Substitutions in a minibinder against YpoP

The starting design was a 75-residue minibinder of three helices, modelled against YpoP from Bacillaceae with its first and third helices making most of the contact. All the structures described here, and all the effects on binding, came from computational prediction and not from experiment.

Target sequence: MKQRQIAEVEKLLRTVYRKLRQEIHLIIGSEVSLNEFMVLKYLFLTGRAKASDLSKELKVSASHITSVTDSLVKKGLIMRQRSDQDRRIVEMVLTDSGRLLVQNLEEKKSAYFQSKFSHFSEQELSDFIRLFQKLNE

Starting binder sequence: QSLMERLGDAAALFFKIAALLELADDDDDDDEEEEEEEEEEEEAGDGTPEARRARRIAQAEFLGQEMKESLLKMQ

Predicted structure:
């Protein structure tokens, strides 16, 4: 009985995560890939970044970052520029189009995630918090 | 810590745990999304199991923080 319920919980955690990930990809994916969105969000928050910064943030190779950022440059969402302080350093920044896209996707993302909890009662929210805190012990 | 911040932390924990559970199960059925990433990984040369695991955890942590950020705006 309890072991079957534990197996059900494990399956539901995976199923719900997969569904949320897929739905977020649908919201973002008409515009950019998840890796592209992670780059755009990082630049939105930091202002600028080198490829090495992005490689560390996304946990991908420098080659992979070159591919992702080349795609974003082709889409006109980022551009490359030399650092004013060290012209040997190439940095990436958002274009105006890239900044507007991040803002638009942030609004869609926020509406989506907020809708996931809009149907929960206060008791259900409290239970969710309590159960995950217990799991994190 | 506010109620929404505690909810956001719990939601972020959900993303991390669920991603770890998926990485432990090789019978993952969301192949379309993974197929696209696998092609990028093979082209870039970072398709080792350890690299893929780290990347998937980073993506899950990113999504968890995105959910937390969204919930903090819910007032």

Helix 1 laid L7, A10, L13, F14 and F15 against a largely hydrophobic surface that included target Y17, L20, F113, F117, F128 and F132. An acidic stretch running from the end of that helix into helix 2 faced target R14, R18 and R21. Helix 3 ran past target L34, F37 and K41 and brought binder M67 and L71 to target F117. This design was the first reference, and a variant replaced the reference only if it was predicted to bind better.

Carrying L13→D + M67→F, the binder formed a weaker predicted interaction with the target than the reference did. Binder L13 had rested on target F132 and N136; the aspartate hydrogen-bonded to the asparagine but left the ring. F67 kept the methionine's partners, target F113 and F117, while binder F14 lost target Y17 and L20, and binder L71 lost target F117. Looser hydrophobic packing probably explained the loss, though either substitution could have caused it.

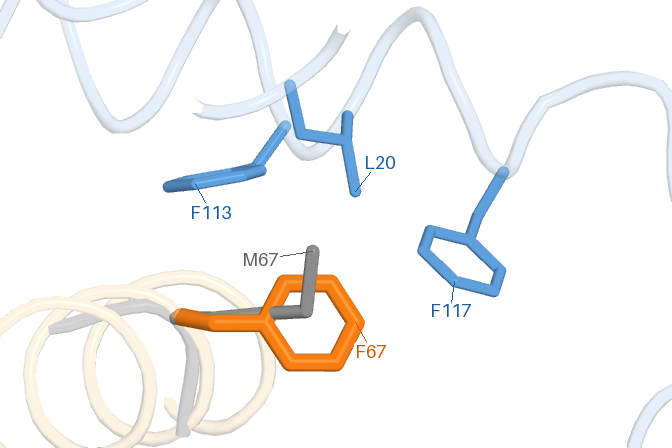
Binder M67→F beside target L20, F113 and F117, with the old side chain gray, the new one orange and target residues blue. Dashes in these pictures mark polar contacts in a single prediction; only those that persist from model to model count as bonds in the text.

E33→D + S70→A was expected to leave binding as it was. Shortening residue 33 in helix 2 broke its salt bridge to target R21. In helix 3, alanine gave up the serine's hydrogen bond to target S110 but kept the packing on target S110 and F113 and the backbone hydrogen bond to target Q114. Neither lost interaction seemed essential.

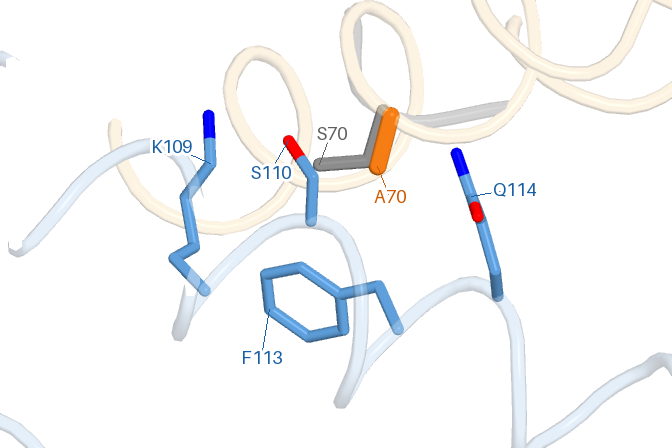
Binder S70→A with target K109, S110, F113 and Q114.

Given F15→D, predicted binding dropped sharply. The phenylalanine in helix 1 had sat among target Y17, L20 and F113, and with aspartate there the binder could no longer be placed reliably. The likely reason was that the substitution both removed a large nonpolar surface and offered a carboxylate to a pocket poorly suited to solvating it.

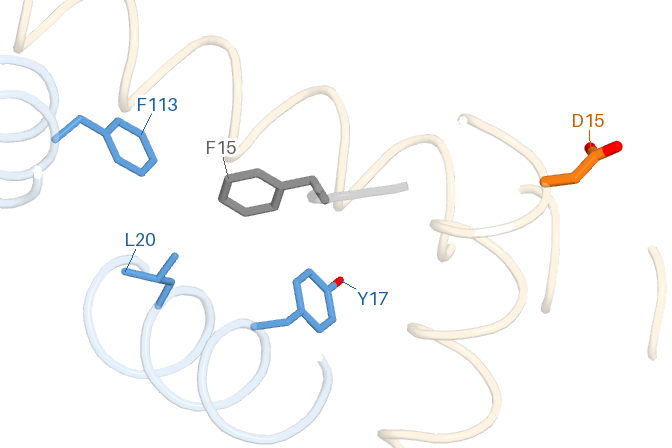
Binder F15→D, overlaid on the earlier design's pose, with target Y17, L20 and F113.

The E69→D + M74→L variant looked, in the prediction, like neither a better nor a worse binder than the reference. The shorter acid in helix 3 lost its salt bridges to target K41 and K109, but also escaped the like charge of target E106, which may have compensated. Leucine lay against target Q114 as methionine had.

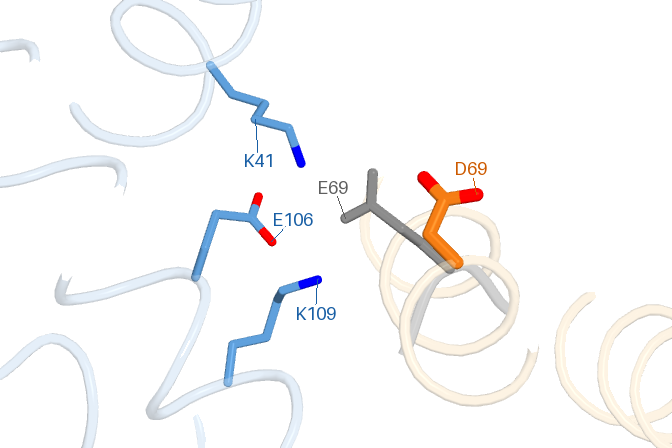
Binder E69→D with target K41, E106 and K109.

With A44→D, the binder was computed to be roughly on par with the reference. This helix 2 residue exchanged packing on target H64 for packing on target S63, and those polar surroundings apparently accepted a charge without rewarding it.

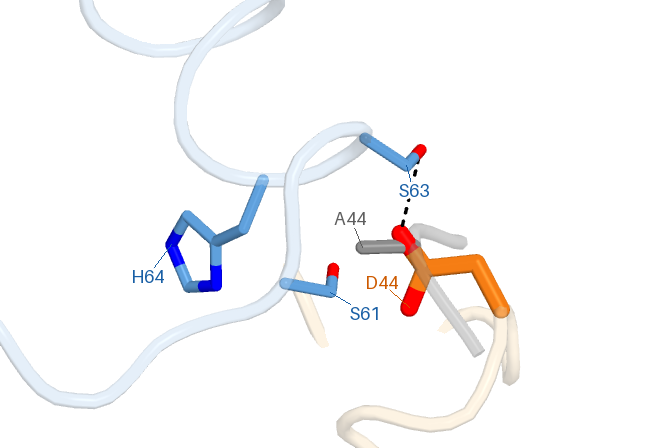
Binder A44→D with target S61, S63 and H64.

A54→S left the modelled binder about as potent at binding as the reference. Alanine and serine alike only grazed target K59 from helix 3, so the added hydroxyl had little to work with.

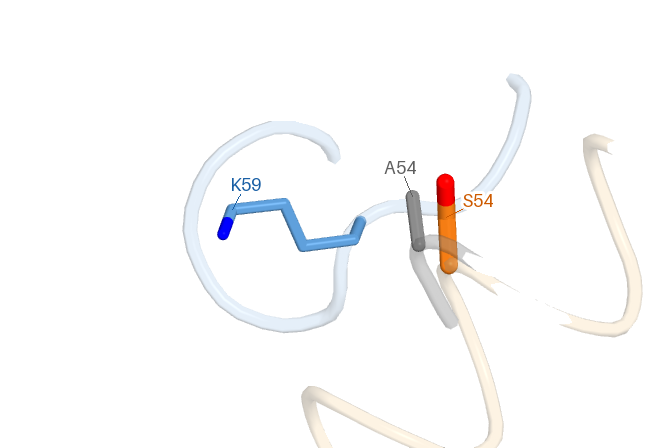
Binder A54→S with target K59.

Carrying D28→L, the binder formed a predicted interaction that matched that of the reference. The aspartate, in the loop after helix 1, had made a salt bridge to target R18, which leucine merely brushed. That ion pair seemed dispensable, perhaps because binder E22 also paired with the same arginine.

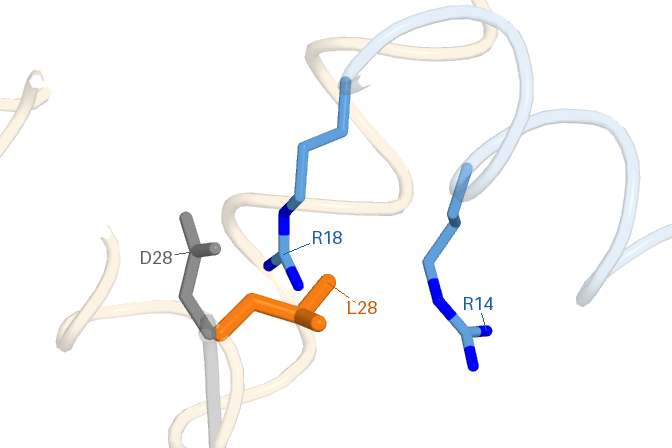
Binder D28→L with target R14 and R18.

A10→L + A11→K was expected to weaken binding severely. In helix 1, A10 had fitted against target F128 and F132, and A11 lay just within reach of target F117 and F128. The variant had no dependable bound pose. Extra bulk may have held the helix off these rings, or the lysine's charge may have been unwelcome among them; the two effects could not be separated.

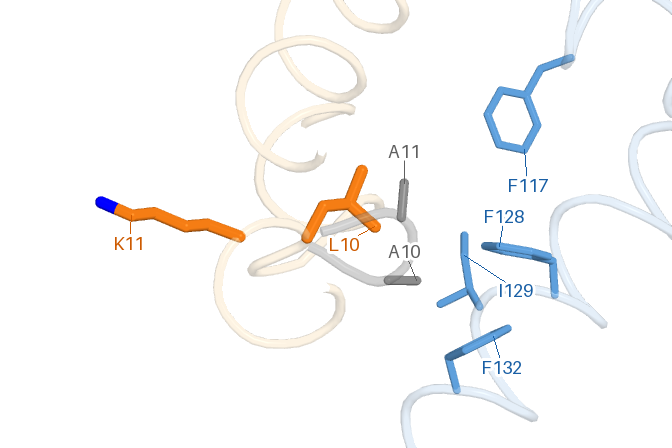
Binder A10→L + A11→K, overlaid on the earlier design's pose, with target F117, F128, I129 and F132.

Given D30→N + A44→G, computed binding stayed level. Neutralizing loop residue 30 removed its salt bridge to target R21, and glycine at 44 left target H64 and scarcely reached target S63. With both aspartate and glycine tolerated, the alanine methyl appeared to contribute little.

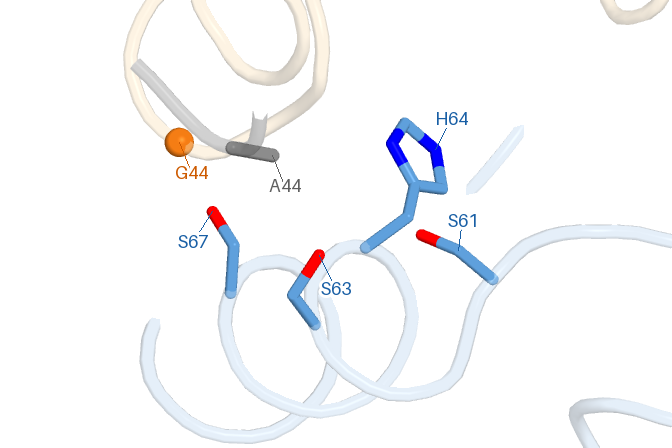
Binder A44→G with target S61, S63, H64 and S67.

The E22→D variant was predicted to be a better binder than the reference. Near the end of helix 1, the glutamate had lain against target R14 and Y17 and formed a salt bridge with target R18. Aspartate kept that bridge and the tyrosine contact and now packed against target R18 in place of R14, while binder D25 gained its own bridge to target R18. The shorter side chain plausibly gathered the acids more snugly around that arginine. This variant became the reference.

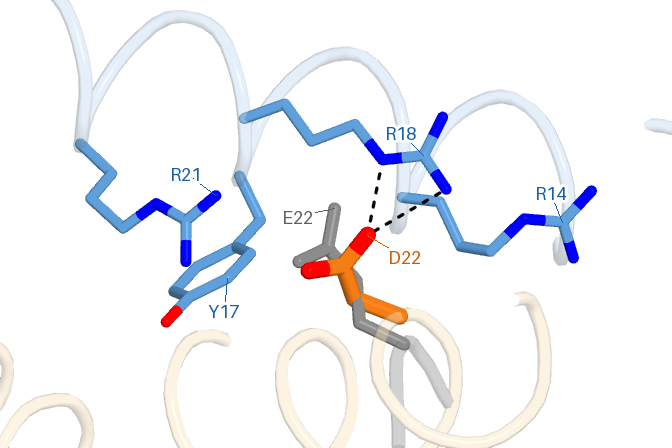
Binder E22→D with target R14, Y17, R18 and R21.

With F14→Y + L71→D, the design was computed to be a far poorer binder than the reference. F14 had reached from helix 1 into a pocket of target L13, V16, Y17, L20 and F132, and L71 in helix 3 had covered target F117. No trustworthy pose emerged for the variant. Both substitutions put polar groups on hydrophobic surface, a likely cause, but the damage could not be assigned to either alone.

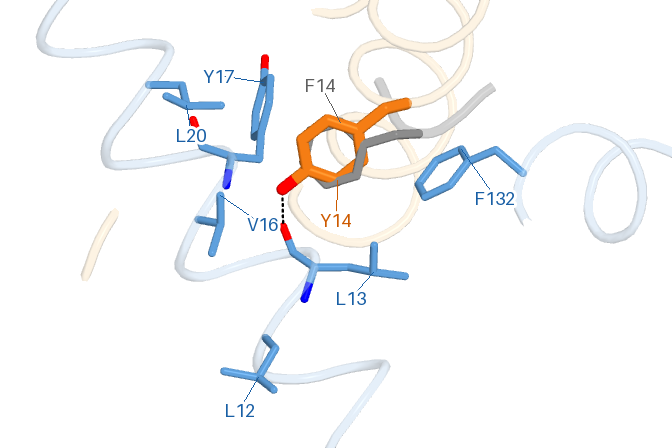
Binder F14→Y with target L13, V16, Y17, L20 and F132.

A54→Q left predicted binding potency equal to that of the reference. Even this longer side chain only skimmed target K59, and a backbone hydrogen bond gained between binder E66 and target K109 brought no evident benefit. As with serine, position 54 behaved like a site at the rim of the interface.

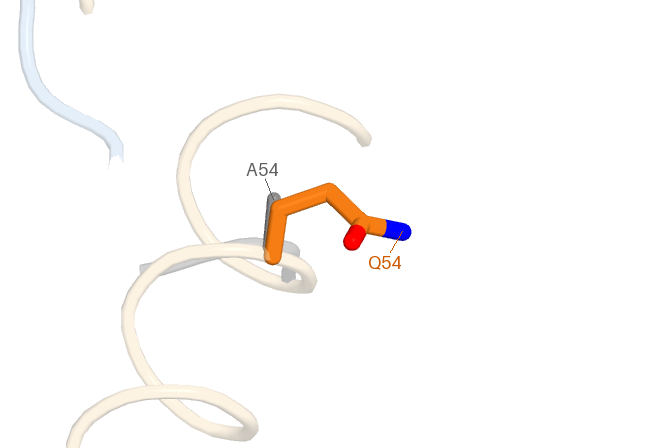
Binder A54→Q, with no target residue near enough to be drawn.

Carrying A19→V + A44→D, the binder formed a stronger predicted interaction than the reference did. Valine in helix 1 stayed on target Y17, while D44 left target H64 and lay at the fringe of target S63 and S67. Binder D30 gained a salt bridge to target R18, and binder A18 lost contact with target L13. Fuller coverage of the tyrosine by valine was an attractive explanation, since A44→D alone had been neutral, but that was in an earlier background and valine was never tried alone. Both substitutions joined D22 in the new reference.

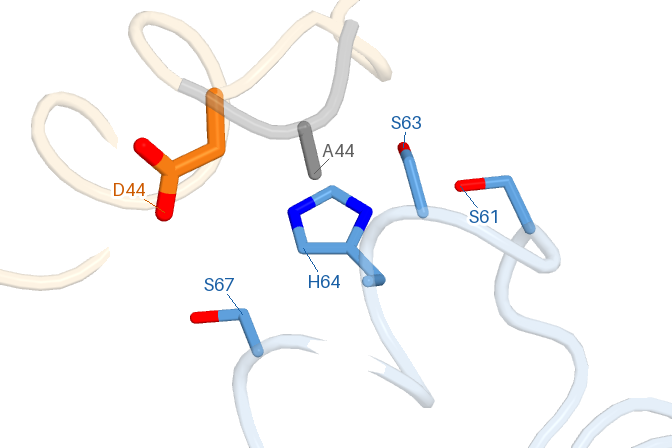
Binder A44→D with target S61, S63, H64 and S67.

E37→Y was expected to leave binding unchanged. The ring in helix 2 made no more of target H25 than the glutamate's glancing contact had. Elsewhere, binder A10 picked up target F132 and binder L21 picked up target E10, while the bridge from binder D30 to target R18 disappeared, with no apparent net effect.

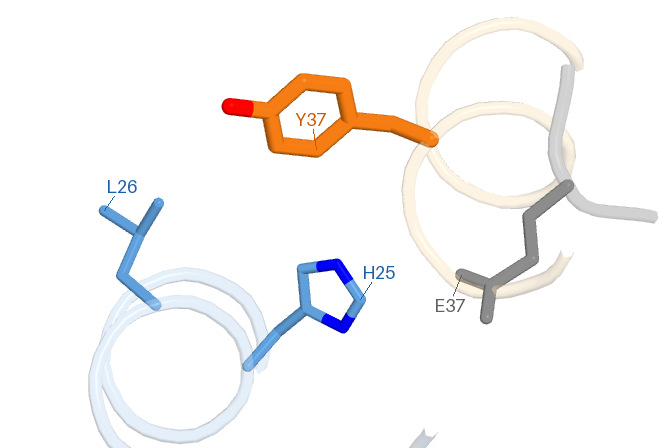
Binder E37→Y, with the old binder overlaid on the new pose, beside target H25 and L26.

Given A11→V, modelled binding held steady. Where alanine had only approached target F128, valine packed against target F117. The same shifts at binder A10, L21 and D30 recurred, and binder S70 gained a hydrogen bond to target K109. Position 11 thus had room for a modest nonpolar side chain, although filling it earned nothing.

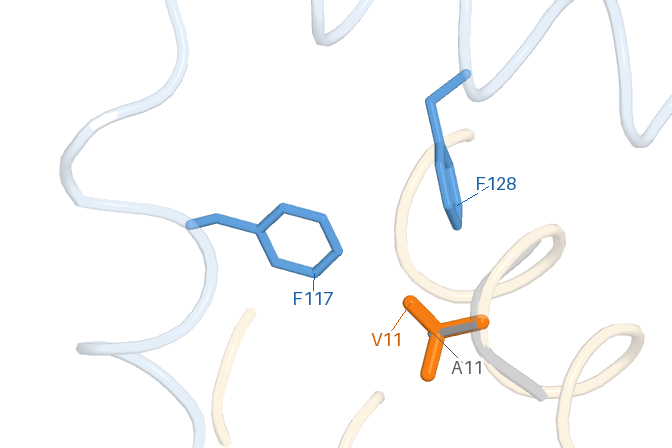
Binder A11→V with target F117 and F128.

The L71→E variant looked like a worse binder than the reference in the prediction. Glutamate still lay against target F117, but brought a charge to a ring that leucine had covered with hydrocarbon. Binder E69 also lost its salt bridge to target K109, and gains at binder L21 and E66 did not make up the difference. A preference for a nonpolar residue at 71 would fit both this result and the earlier variant containing L71→D.

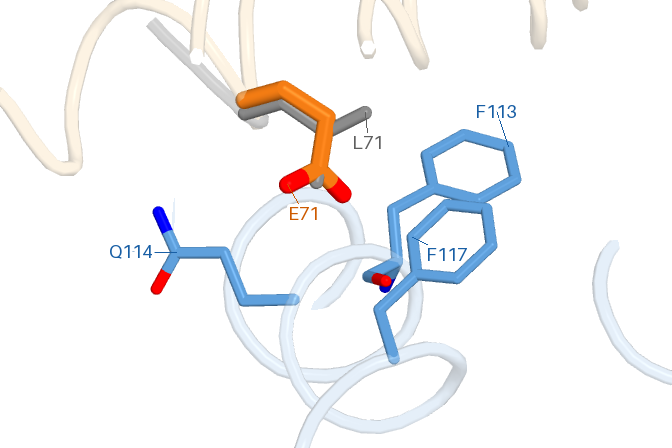
Binder L71→E with target F113, Q114 and F117.

With R55→K, predicted binding was on par with the reference. Lysine in helix 3 leaned on target V60 as arginine had, preserving both the charge and a long aliphatic stem. New contacts from binder A10 to target F132 and from binder L63 to target I24 made no clear difference.

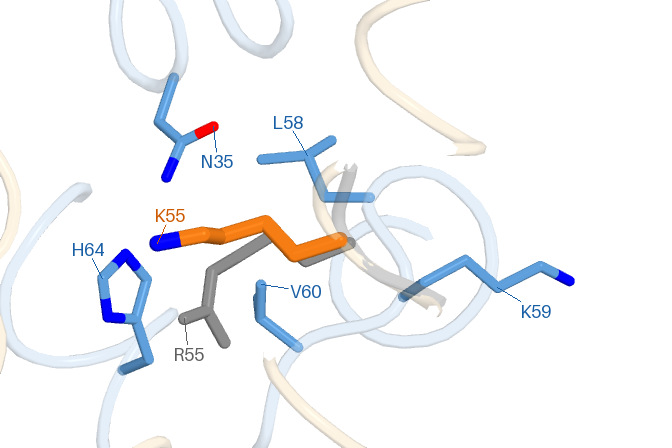
Binder R55→K with target N35, L58, K59, V60 and H64.

D25→A + D29→E left the binder's computed potency at the level of the reference. Alanine in the loop still touched target R14 but lost the salt bridges to target R14 and R18, and binder D30 lost its bridge too. Residue 29 had no stable partner in either form. This tolerance cast doubt on the D25 bridge as the source of the earlier gain from E22→D.

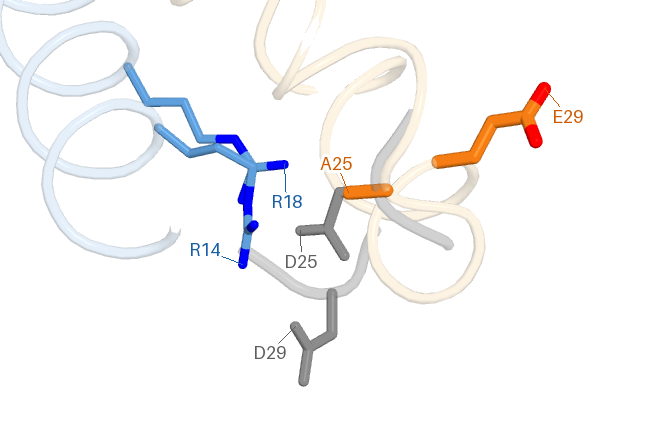
Binder D25→A + D29→E with target R14 and R18.

Carrying L21→F + R55→S, the binder formed a modelled interaction about as strong as that of the reference. Phenylalanine in helix 1 kept target L13 and traded target R14 for E10, while serine retained only a light touch on target L58, K59 and V60. Binder A18 regained target L13, and binder Q59 reached target M38. Either both substitutions were harmless or their effects cancelled.

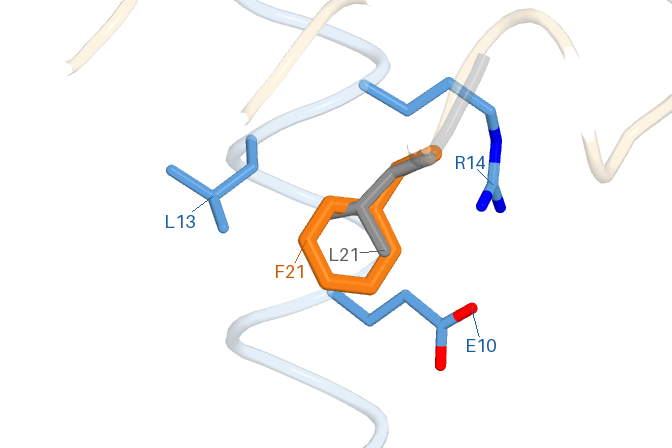
Binder L21→F with target E10, L13 and R14.

The best design overall was the starting binder with A19→V + E22→D + A44→D. It was predicted to bind far better than the start, and its interface was modelled with confidence.

Final binder sequence: QSLMERLGDAAALFFKIAVLLDLADDDDDDDEEEEEEEEEEEEDGDGTPEARRARRIAQAEFLGQEMKESLLKMQ

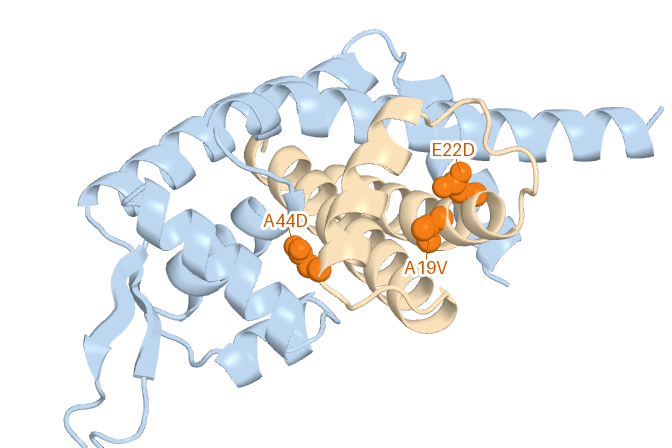
The whole final complex, with the target pale blue, the binder pale orange and the side chains that differ from the start as orange spheres.

Taken together, the predictions favored a binder that kept the target's hydrophobic surface covered with nonpolar side chains. The clearest cases were binder F15, against target Y17, L20 and F113, and binder L71, against target F117, where an acid at either position was enough to weaken predicted binding. Paired substitutions suggested, less directly, keeping a small residue at binder position 10, leucine at 13, phenylalanine at 14 and methionine at 67, with alanine or valine at 11. The gains came with a short acid at binder position 22, beside target Y17 and R18, and with valine at 19 on that same tyrosine, accompanied by aspartate at 44.

Salt bridges from binder positions 25, 28, 30, 33 and 69 could be given up in the variants tried, and positions 37, 54 and 55 accepted change without benefit. What the predictions argued against was charge on the hydrophobic faces of helices 1 and 3, and possibly bulk where helix 1 passed close to target F128 and F132.